# Mutational analysis of a minibinder against an archaeal MoaD/ThiS family protein

A phenylalanine on a β-strand was the only aromatic side chain at the site studied here, on a MoaD/ThiS family protein from a Candidatus Bathyarchaeota archaeon. It shared the strands with leucines, arginines and a glutamate, while neighbouring loops supplied glycines and further nonpolar surface.

Target sequence: MKALIEFLGYASMKAGREWLWVAIEKGETLYDVFLRRLTSTLDAKTAESLKAAFLRGELRIAVNGRVVDRFDVELNDGDRILVFPMVAGG

Starting minibinder of 64 residues: MSKKEQIAELRESISNTRNVLDQLREELAAAEPGSEEARSLRQQIASLIQEIAYLQNKLRRVEA

Modelled complex:
């Protein structure tokens, strides 16, 4: 199975690309993608930069056009994951 | 990737981005006017509008 991650605007600058196909297995969630699949597919520094941006509240995620607030969202074959900027107000 | 596949992917990306934009507009409508949340949402919405325009321009180039 595979999912497509699309990086918009600032997220694309952090990722060094506009999109990335990642292999996933049945039962995997957004946690699995961001903890394992991104690290194994991107270089470690790029993966850590994206994770840090999430932890700072700079990025939001949508799955198949629906903004998600939880990372325990289970993924299916062909899912489209959109990563886009969230501007912190301060 | 074939021209047909590129067009389909761009159309799906545009559609996916529009759905997110619509959800952010709903969040903005529920947010307190003048709040930091409302300000942040307006900036995100503006960014997504720019991304849609970029994707539409890409689509036009592929379709030409």
């Amino acid at each position: 199975m595979k999912a497509l991650i699309e990086f918009l605007g600032y997220a694309s600058m952090k990722a060094g690309r506009e999109w990335l196909w990642v292999a996933i297995e049945k039962g995997e969630t957004l946690y699995d993608v961001f903890l394992r699949r991104l690290t194994s597919t991107l270089d470690a520094k790029t993966a850590e930069s994206l994770k840090a941006a999430f932890l700072r509240g700079e990025l939001r995620i949508a799955v198949n056009g629906r903004v998600v607030d939880r990372f325990d969202v289970e993924l299916n074959d062909g899912d489209r994951i959109l990563v886009f900027p969230m501007v912190a107000g301060g | 990737m074939s021209k047909k596949e590129q067009i389909a992917e761009l159309r799906e990306s545009i559609s996916n981005t529009r759905n997110v934009l619509d959800q952010l507009r709903e969040e903005l409508a529920a947010a307190e006017p003048g709040s930091e949340e409302a300000r942040s949402l307006r900036q995100q919405i503006a960014s997504l509008i720019q991304e849609i325009a970029y994707l539409q321009n890409k689509l036009r180039r592929v379709e030409a």

Every structure and binding outcome described here was predicted by computation, and none was measured.

The starting design met the target with two helices. On the first, binder Glu12 and Glu27 formed salt bridges with target Arg80 and Arg60, respectively, and the stretch between them lay along the target loop from Gly65 to Val67. On the second, binder Gln44, Leu48 and Glu51 touched target Met86, Phe84 and Leu8, respectively, while binder Tyr54 and Lys58 reached target Glu18. In each round, a script applied mutations to the best design so far, termed the template.

## Round 1: Q23R

Binder Gln23, on the first helix, hydrogen-bonded to the backbone of target Gly65 and Val67 and rested against target Arg66 and Val67. If Q23R was made, binding was predicted to be far poorer. The variant could not be placed on the target with confidence. A glutamine amide both donates and accepts hydrogen bonds, and the longer, donor-only arginine probably matched this backbone badly while bringing positive charge near target Arg66.

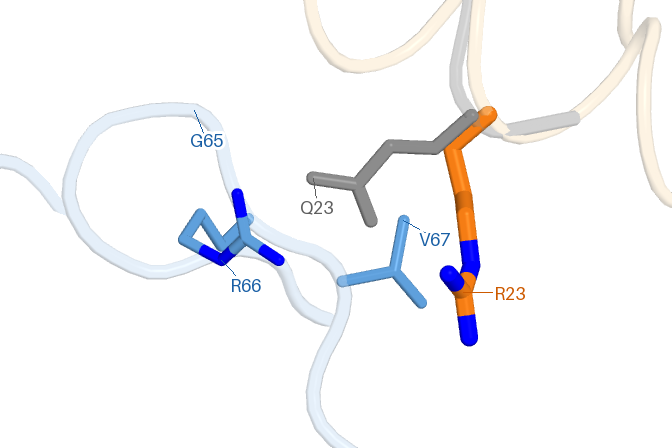
Q23R beside target Gly65, Arg66 and Val67, with the old side chain in gray, the new one in orange and target residues in blue. Each close-up shows one of several predicted models, with close polar atoms joined by dashes; the discussion ignores those that don't recur across predictions.

## Round 2: S13E

Binder Ser13, also on the first helix, formed a hydrogen bond with target Glu6. Relative to the template, S13E made the modelled interaction much weaker. No reliable binding arrangement emerged, plausibly because a hydrogen-bond donor had given way to a carboxylate facing another carboxylate.

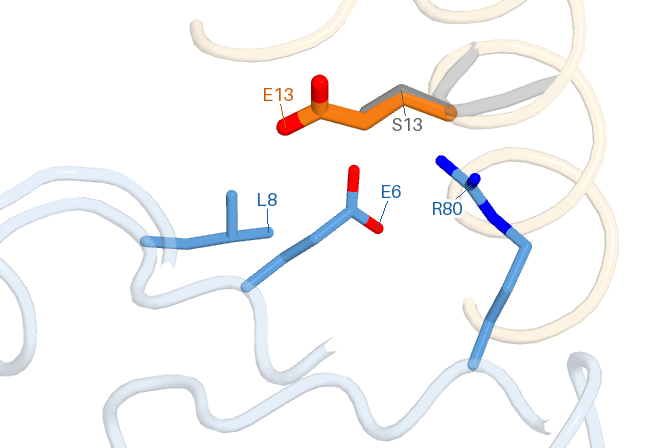
S13E, superimposed on the template pose, with target Glu6, Leu8 and Arg80.

## Round 3: S13K

The same binder serine, the hydrogen-bond partner of target Glu6, was next replaced by lysine. The S13K variant was predicted to bind the target far better and became the template. Binder Lys13 lay against target Glu6, although binder Glu9 now also came close to that like charge. The contrast with S13E suggested that charge complementarity mattered here, even though no salt bridge from the lysine was evident in this model.

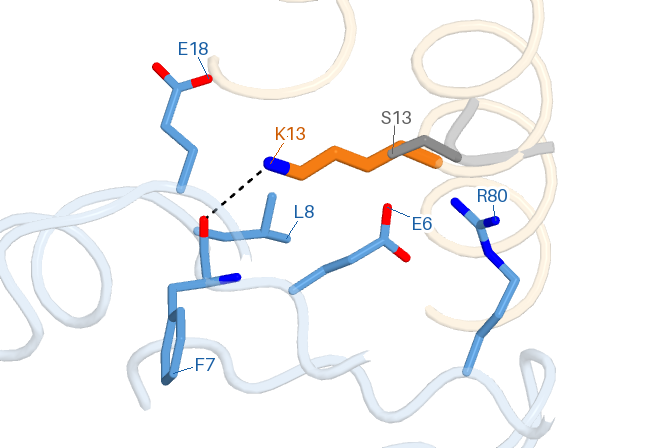
S13K with target Glu6, Phe7, Leu8, Glu18 and Arg80.

## Round 4: N16D

The binder was changed by N16D, at a first-helix asparagine that touched target Gly65. What followed was a large impairment of predicted binding. The complex was too uncertain for contacts to be assigned. Repulsion between the new carboxylate and target Glu6 was one possible cost.

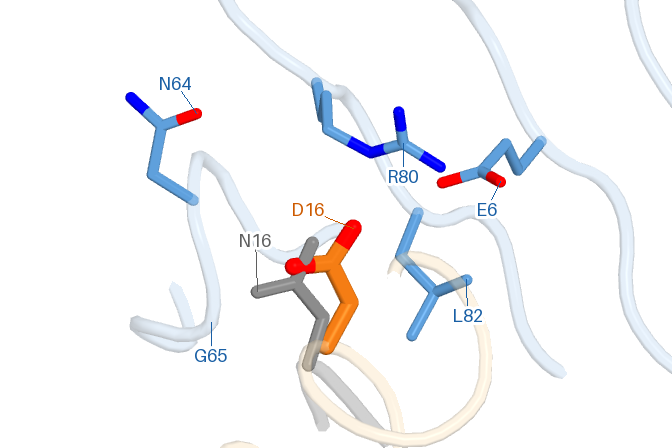
N16D, superimposed on the template pose, with target Glu6, Asn64, Gly65, Arg80 and Leu82.

## Round 5: N16D + S47L

The mutation of binder Asn16, beside target Gly65, was repeated together with one at binder Ser47, a second-helix residue with no consistent target contact. Following N16D + S47L, the computed complex was more stable, and both mutations were carried forward.

Binder Leu47 settled against target Phe84 and Pro85. Binder Asp16 still touched target Gly65 and formed a salt bridge with target Arg80, although it sat near the negative charge of target Glu6. Elsewhere, binder Glu9 lost its salt bridge to target Arg80, binder Ser40 and Gln43 engaged target Val87, and binder Gln44 reached target Phe84. Since N16D alone had fared so badly, the rescue could be assigned to S47L, which probably anchored the second helix by burying nonpolar surface. Whether the aspartate helped or was merely tolerated remained unknown, because S47L was never tested without it.

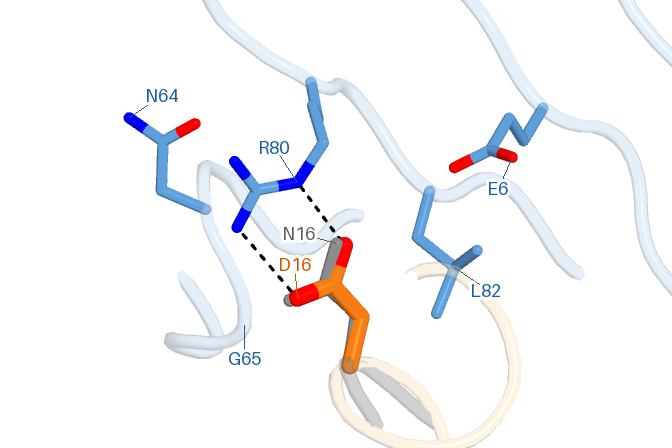
N16D with target Glu6, Asn64, Gly65, Arg80 and Leu82.

## Round 6: Q23Y

In the new template, binder Gln23 still hydrogen-bonded to the backbone of target Gly65 and Val67. If Q23Y was made, binding was expected to be poorer. The tyrosine stayed against target Arg66 and Val67 but lacked the hydrogen bonds, and binder Asp16, Asn19 and Val20 lost contacts with the same loop. New contacts from the binder's N-terminal region to target Trp19 and Phe7 did not compensate. As with arginine, a larger side chain appeared to be no substitute for the amide.

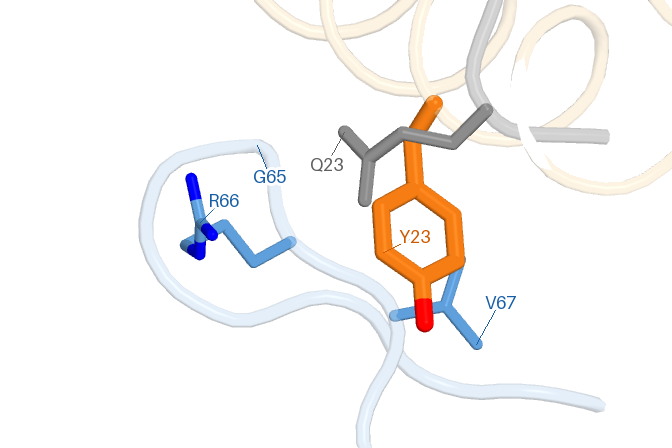
Q23Y with target Gly65, Arg66 and Val67.

## Round 7: E27N

Binder Glu27, late in the first helix, formed a salt bridge with target Arg60. Relative to the template, E27N made the predicted interaction far weaker. The binder had no dependable position on the target. Asparagine is both shorter and neutral, so it presumably could not sustain the ion pair.

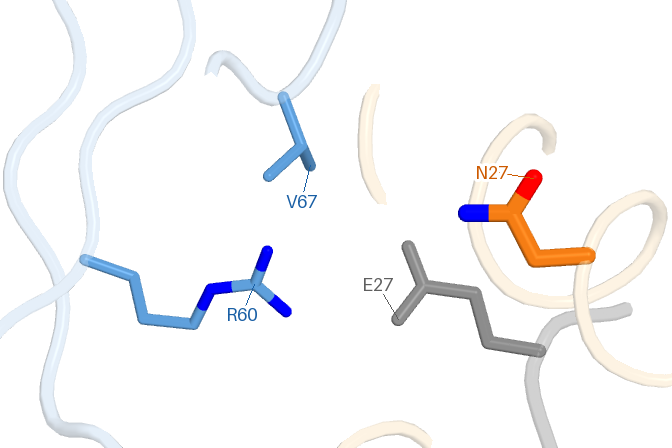
E27N with target Arg60 and Val67.

## Round 8: T17S + L48Y

Binder Thr17, on the first helix, only grazed target Leu8 and Leu82, whereas binder Leu48, on the second, lay against target Phe84. The T17S + L48Y variant was computed to bind much worse. Its placement was unreliable. The tyrosine may have crowded this nonpolar patch, or the loss of the threonine methyl group may have loosened it, but the two effects could not be separated.

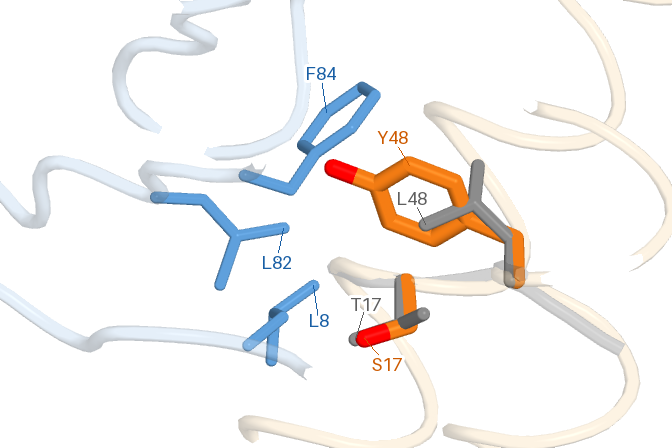
T17S + L48Y, superimposed on the template pose, with target Leu8, Leu82 and Phe84.

## Round 9: Q44Y

The binder was changed by Q44Y, at a second-helix glutamine that hydrogen-bonded to target Arg60 and touched target Phe84 and Met86. What followed for modelled binding was severe impairment. No well-defined complex was obtained. A rigid ring probably could not reproduce the amide's hydrogen bond within the same space.

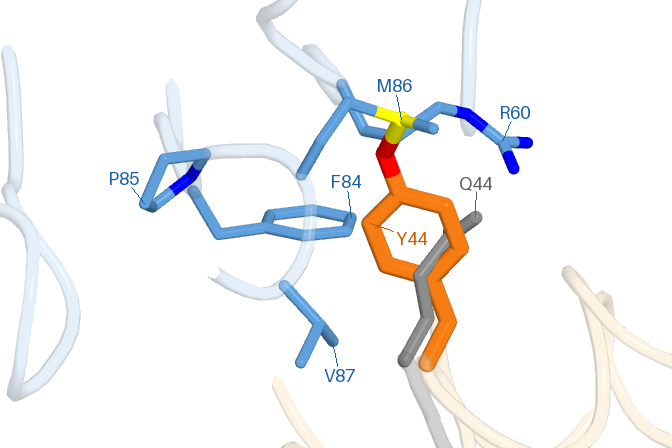
Q44Y with target Arg60, Phe84, Pro85, Met86 and Val87.

## Round 10: L48W

Binder Leu48, in contact with target Phe84, was now mutated on its own. Following L48W, the complex was predicted to be far less stable. The binding geometry was again uncertain. Tryptophan is hydrophobic but much larger than leucine, so excess bulk was the likely cause, a reading that also fitted the tyrosine in round 8.

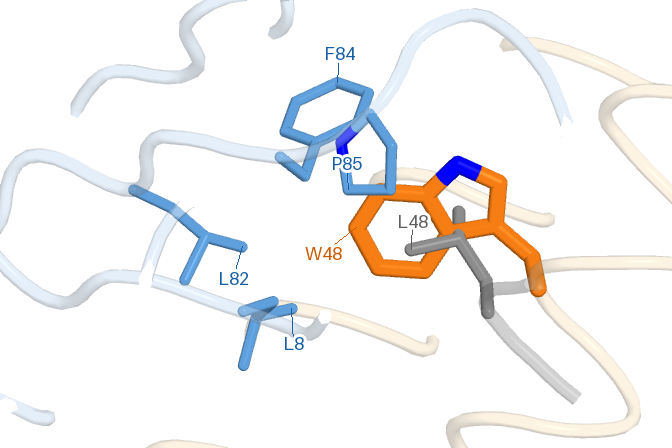
L48W with target Leu8, Leu82, Phe84 and Pro85.

## Round 11: N19L + E27D

On the first helix, binder Asn19 touched target Gly65, and binder Glu27 paired with target Arg60. If N19L + E27D was introduced, binding was expected to be much poorer. The leucine kept the glycine contact, but the aspartate made no lasting contact with the target. Binder Asp16, Val20 and Gln23 also lost interactions with the target loop, while the binder's N-terminal region gained some with target Trp19 and Phe7. The shorter acid seemed unable to reach the arginine, although a cost from N19L could not be excluded.

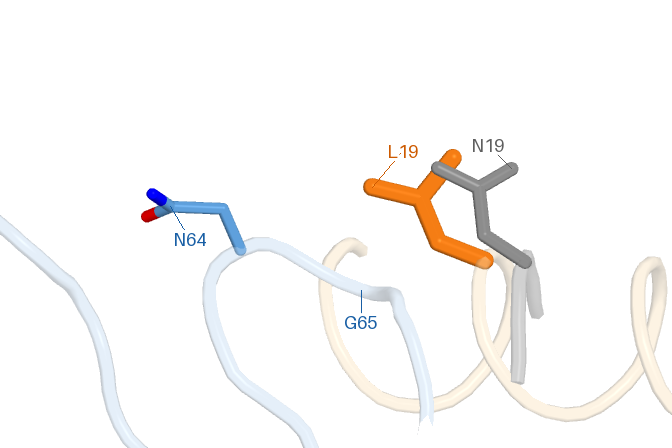
N19L with target Asn64 and Gly65.

## Round 12: K13R

Binder Lys13 lay against target Glu6. Relative to the template, K13R made the computed interaction neither appreciably stronger nor weaker, and lysine was retained. The arginine formed a salt bridge with target Glu6, but binder Glu51 replaced Asp16 as a like charge near that residue. Binder Leu47 exchanged target Phe84 for Gly9, and binder Val20 lost target Val67. Gains and losses may have cancelled, and either basic residue appeared to suit the position.

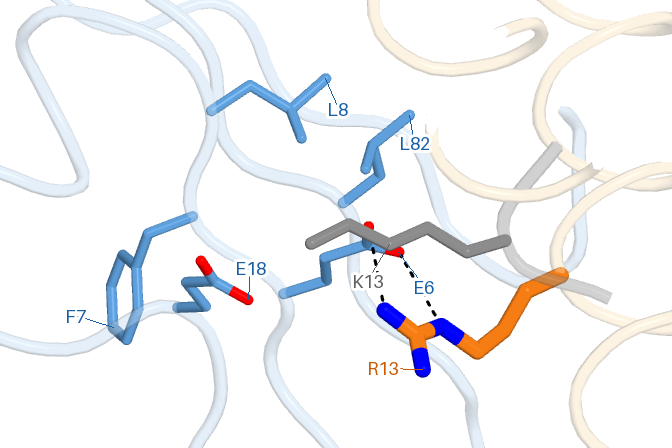
K13R with target Glu6, Phe7, Leu8, Glu18 and Leu82.

## Round 13: E27Q + L48V

These mutations altered binder Glu27, the salt-bridge partner of target Arg60, and binder Leu48, the neighbour of target Phe84. The E27Q + L48V variant was predicted to bind far worse. The glutamine held the arginine by a hydrogen bond only, the valine still touched the phenylalanine, and binder Val20 lost target Gly65. Loss of the salt bridge would agree with rounds 7 and 11, but the smaller side chain at binder position 48 may also have contributed.

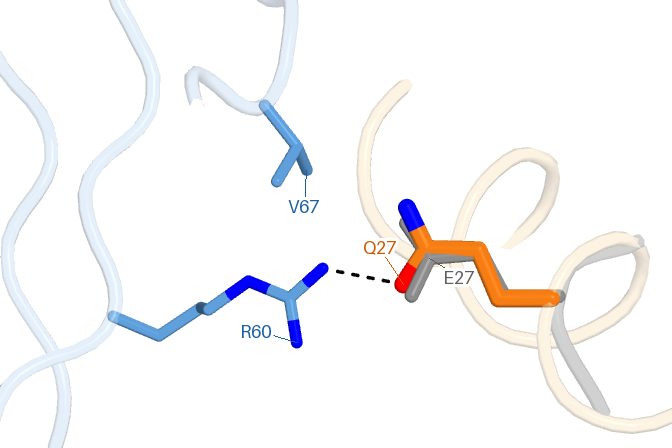
E27Q with target Arg60 and Val67.

## Round 14: Q44F

The binder was changed by Q44F, which replaced the glutamine that bonded to target Arg60 and lay against target Phe84 and Met86. The predicted consequence for binding was a large impairment. The variant had no trustworthy orientation on the target. The similar result with tyrosine pointed to the ring or the missing amide as the difficulty, rather than the tyrosine hydroxyl.

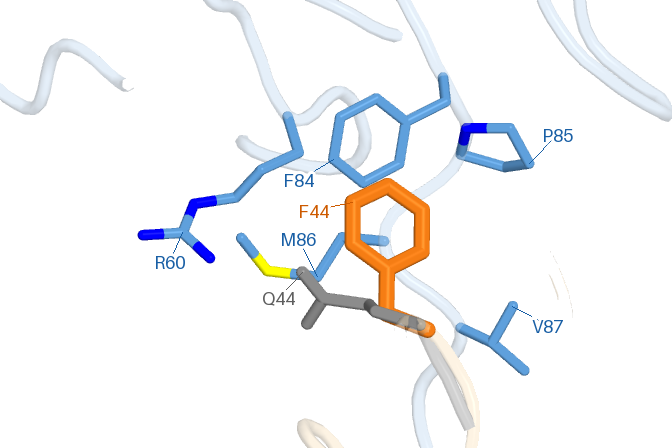
Q44F, superimposed on the template pose, with target Arg60, Phe84, Pro85, Met86 and Val87.

## Round 15: E51R

Binder Glu51, on the second helix, touched target Leu8 and hydrogen-bonded to the backbone of target Gly9. Following E51R, the modelled complex was more stable, and this variant became the template.

Binder Arg51 formed a salt bridge with target Glu6 and extended across target Leu8 and Leu82. Binder Lys13 now also formed a salt bridge with that glutamate, and binder Asp16 was no longer close to it. Binder Gln44 gained packing against target Arg60, binder Leu47 traded target Phe84 for Gly9, and binder Val20 lost target Val67. Arginine probably suited this mixed surface because its long side chain could cover the leucines while its charged tip met the acid.

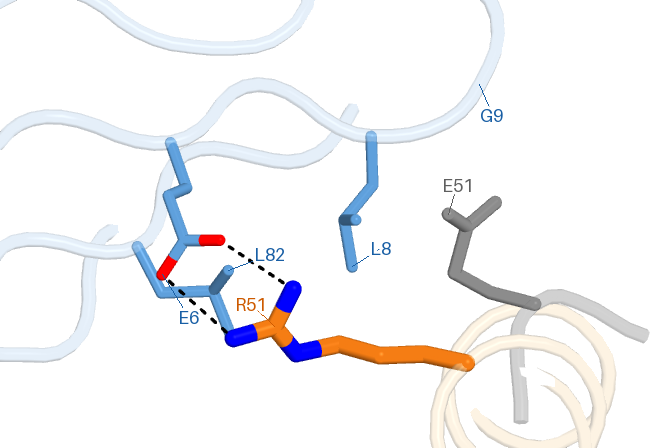
E51R with target Glu6, Leu8, Gly9 and Leu82.

## Round 16: K13R + L48A

In this template, binder Lys13 paired with target Glu6, and binder Leu48 made only marginal contact with target Leu8 and Leu82. If K13R + L48A was made, predicted binding was far poorer. The arginine preserved the salt bridge, but the alanine had no persistent target contact. Binder Arg51 lost target Leu82, although binder Val20 regained target Val67. Because K13R had been neutral on the previous template, L48A was the likelier cause, though it was not tested alone. The leucine may have supported neighbouring side chains despite its slight direct contact.

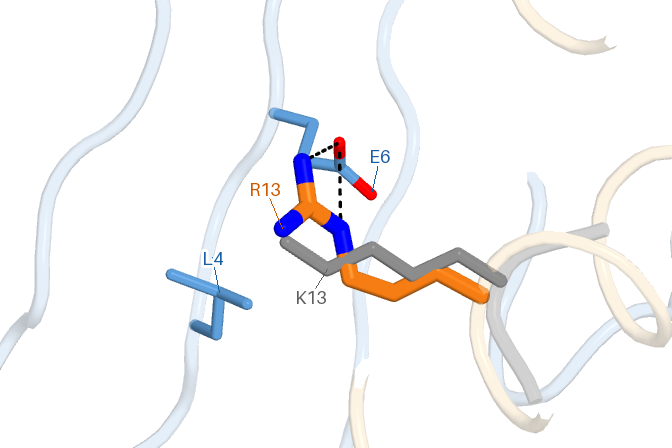
K13R with target Leu4 and Glu6.

## Round 17: Q43D

Binder Gln43, on the second helix, only brushed target Val87. Relative to the template, Q43D left the predicted strength of the interaction about the same, and it was not adopted. The aspartate touched the valine just as lightly, consistent with a peripheral position.

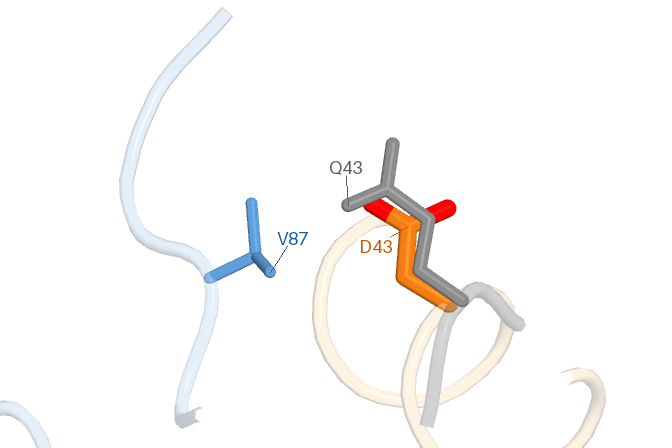
Q43D with target Val87.

## Round 18: R39S

Binder Arg39, early in the second helix, had a glancing contact with target Ala88. The R39S variant was computed to bind about as well, and the template was kept. The serine did not consistently reach the target, while binder Gln44 gained packing and a backbone hydrogen bond with target Met86. The arginine apparently contributed little.

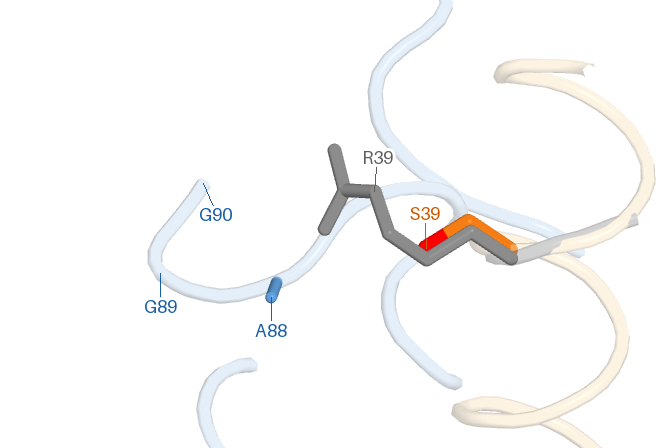
R39S with target Ala88, Gly89 and Gly90.

## Round 19: Q44F

The binder was again changed by Q44F, now in the template containing Arg51, where its Gln44 hydrogen-bonded to target Arg60 and lay against target Arg60 and Phe84. A large impairment of predicted binding followed. This time contacts could be assigned, and the ring rested on target Phe84, Pro85 and Met86 without engaging target Arg60. Binder Leu47 lost target Pro85, and binder Arg51 lost target Leu82. The added nonpolar contact seemed insufficient to repay the lost hydrogen bond and the disturbance of neighbouring residues.

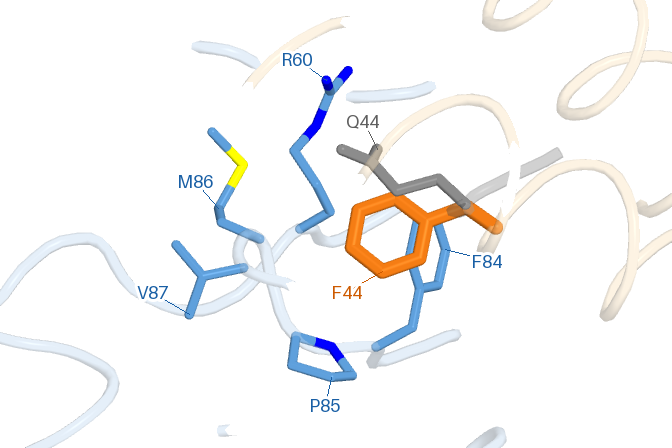
Q44F with target Arg60, Phe84, Pro85, Met86 and Val87.

## The design carrying S13K + N16D + S47L + E51R

The best design overall came from round 15. It was predicted to bind far better than the starting design, and its interface was modelled with confidence.

Final sequence: MSKKEQIAELREKISDTRNVLDQLREELAAAEPGSEEARSLRQQIALLIQRIAYLQNKLRRVEA

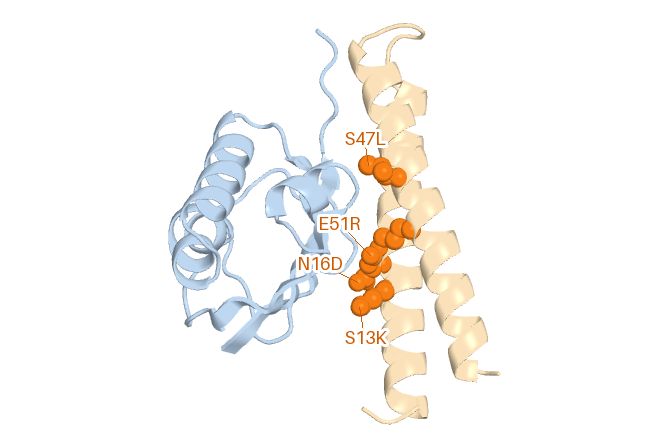
The whole final complex, with the target in pale blue, the binder in pale orange and the side chains changed by S13K + N16D + S47L + E51R as orange spheres.

The predictions favored a binder that complemented each charged part of the strands. Target Glu6 was best met by lysine or arginine at binder position 13 and arginine at position 51. Target Arg60 was best served by a full-length glutamate at binder position 27 and a glutamine amide at position 44. Target Arg80 paired with binder Glu12 and Asp16, although the former was never varied and the latter was accepted only alongside binder Leu47.

Between these charges, the models favored glutamine at binder position 23 to hydrogen-bond with the target loop backbone, and binder Asn19 lay against the same loop. Medium-sized aliphatic side chains covered the nonpolar surface: binder Val20 and Leu24 on target Phe84, and binder Leu47 beside target Gly9 and Pro85. Leucine was also best retained at binder position 48, since every variant that replaced it fared far worse. The predictions argued against glutamate at binder position 13, any shortening or neutralizing of binder Glu27, arginine at position 23, and aromatic rings at positions 23, 44 and 48.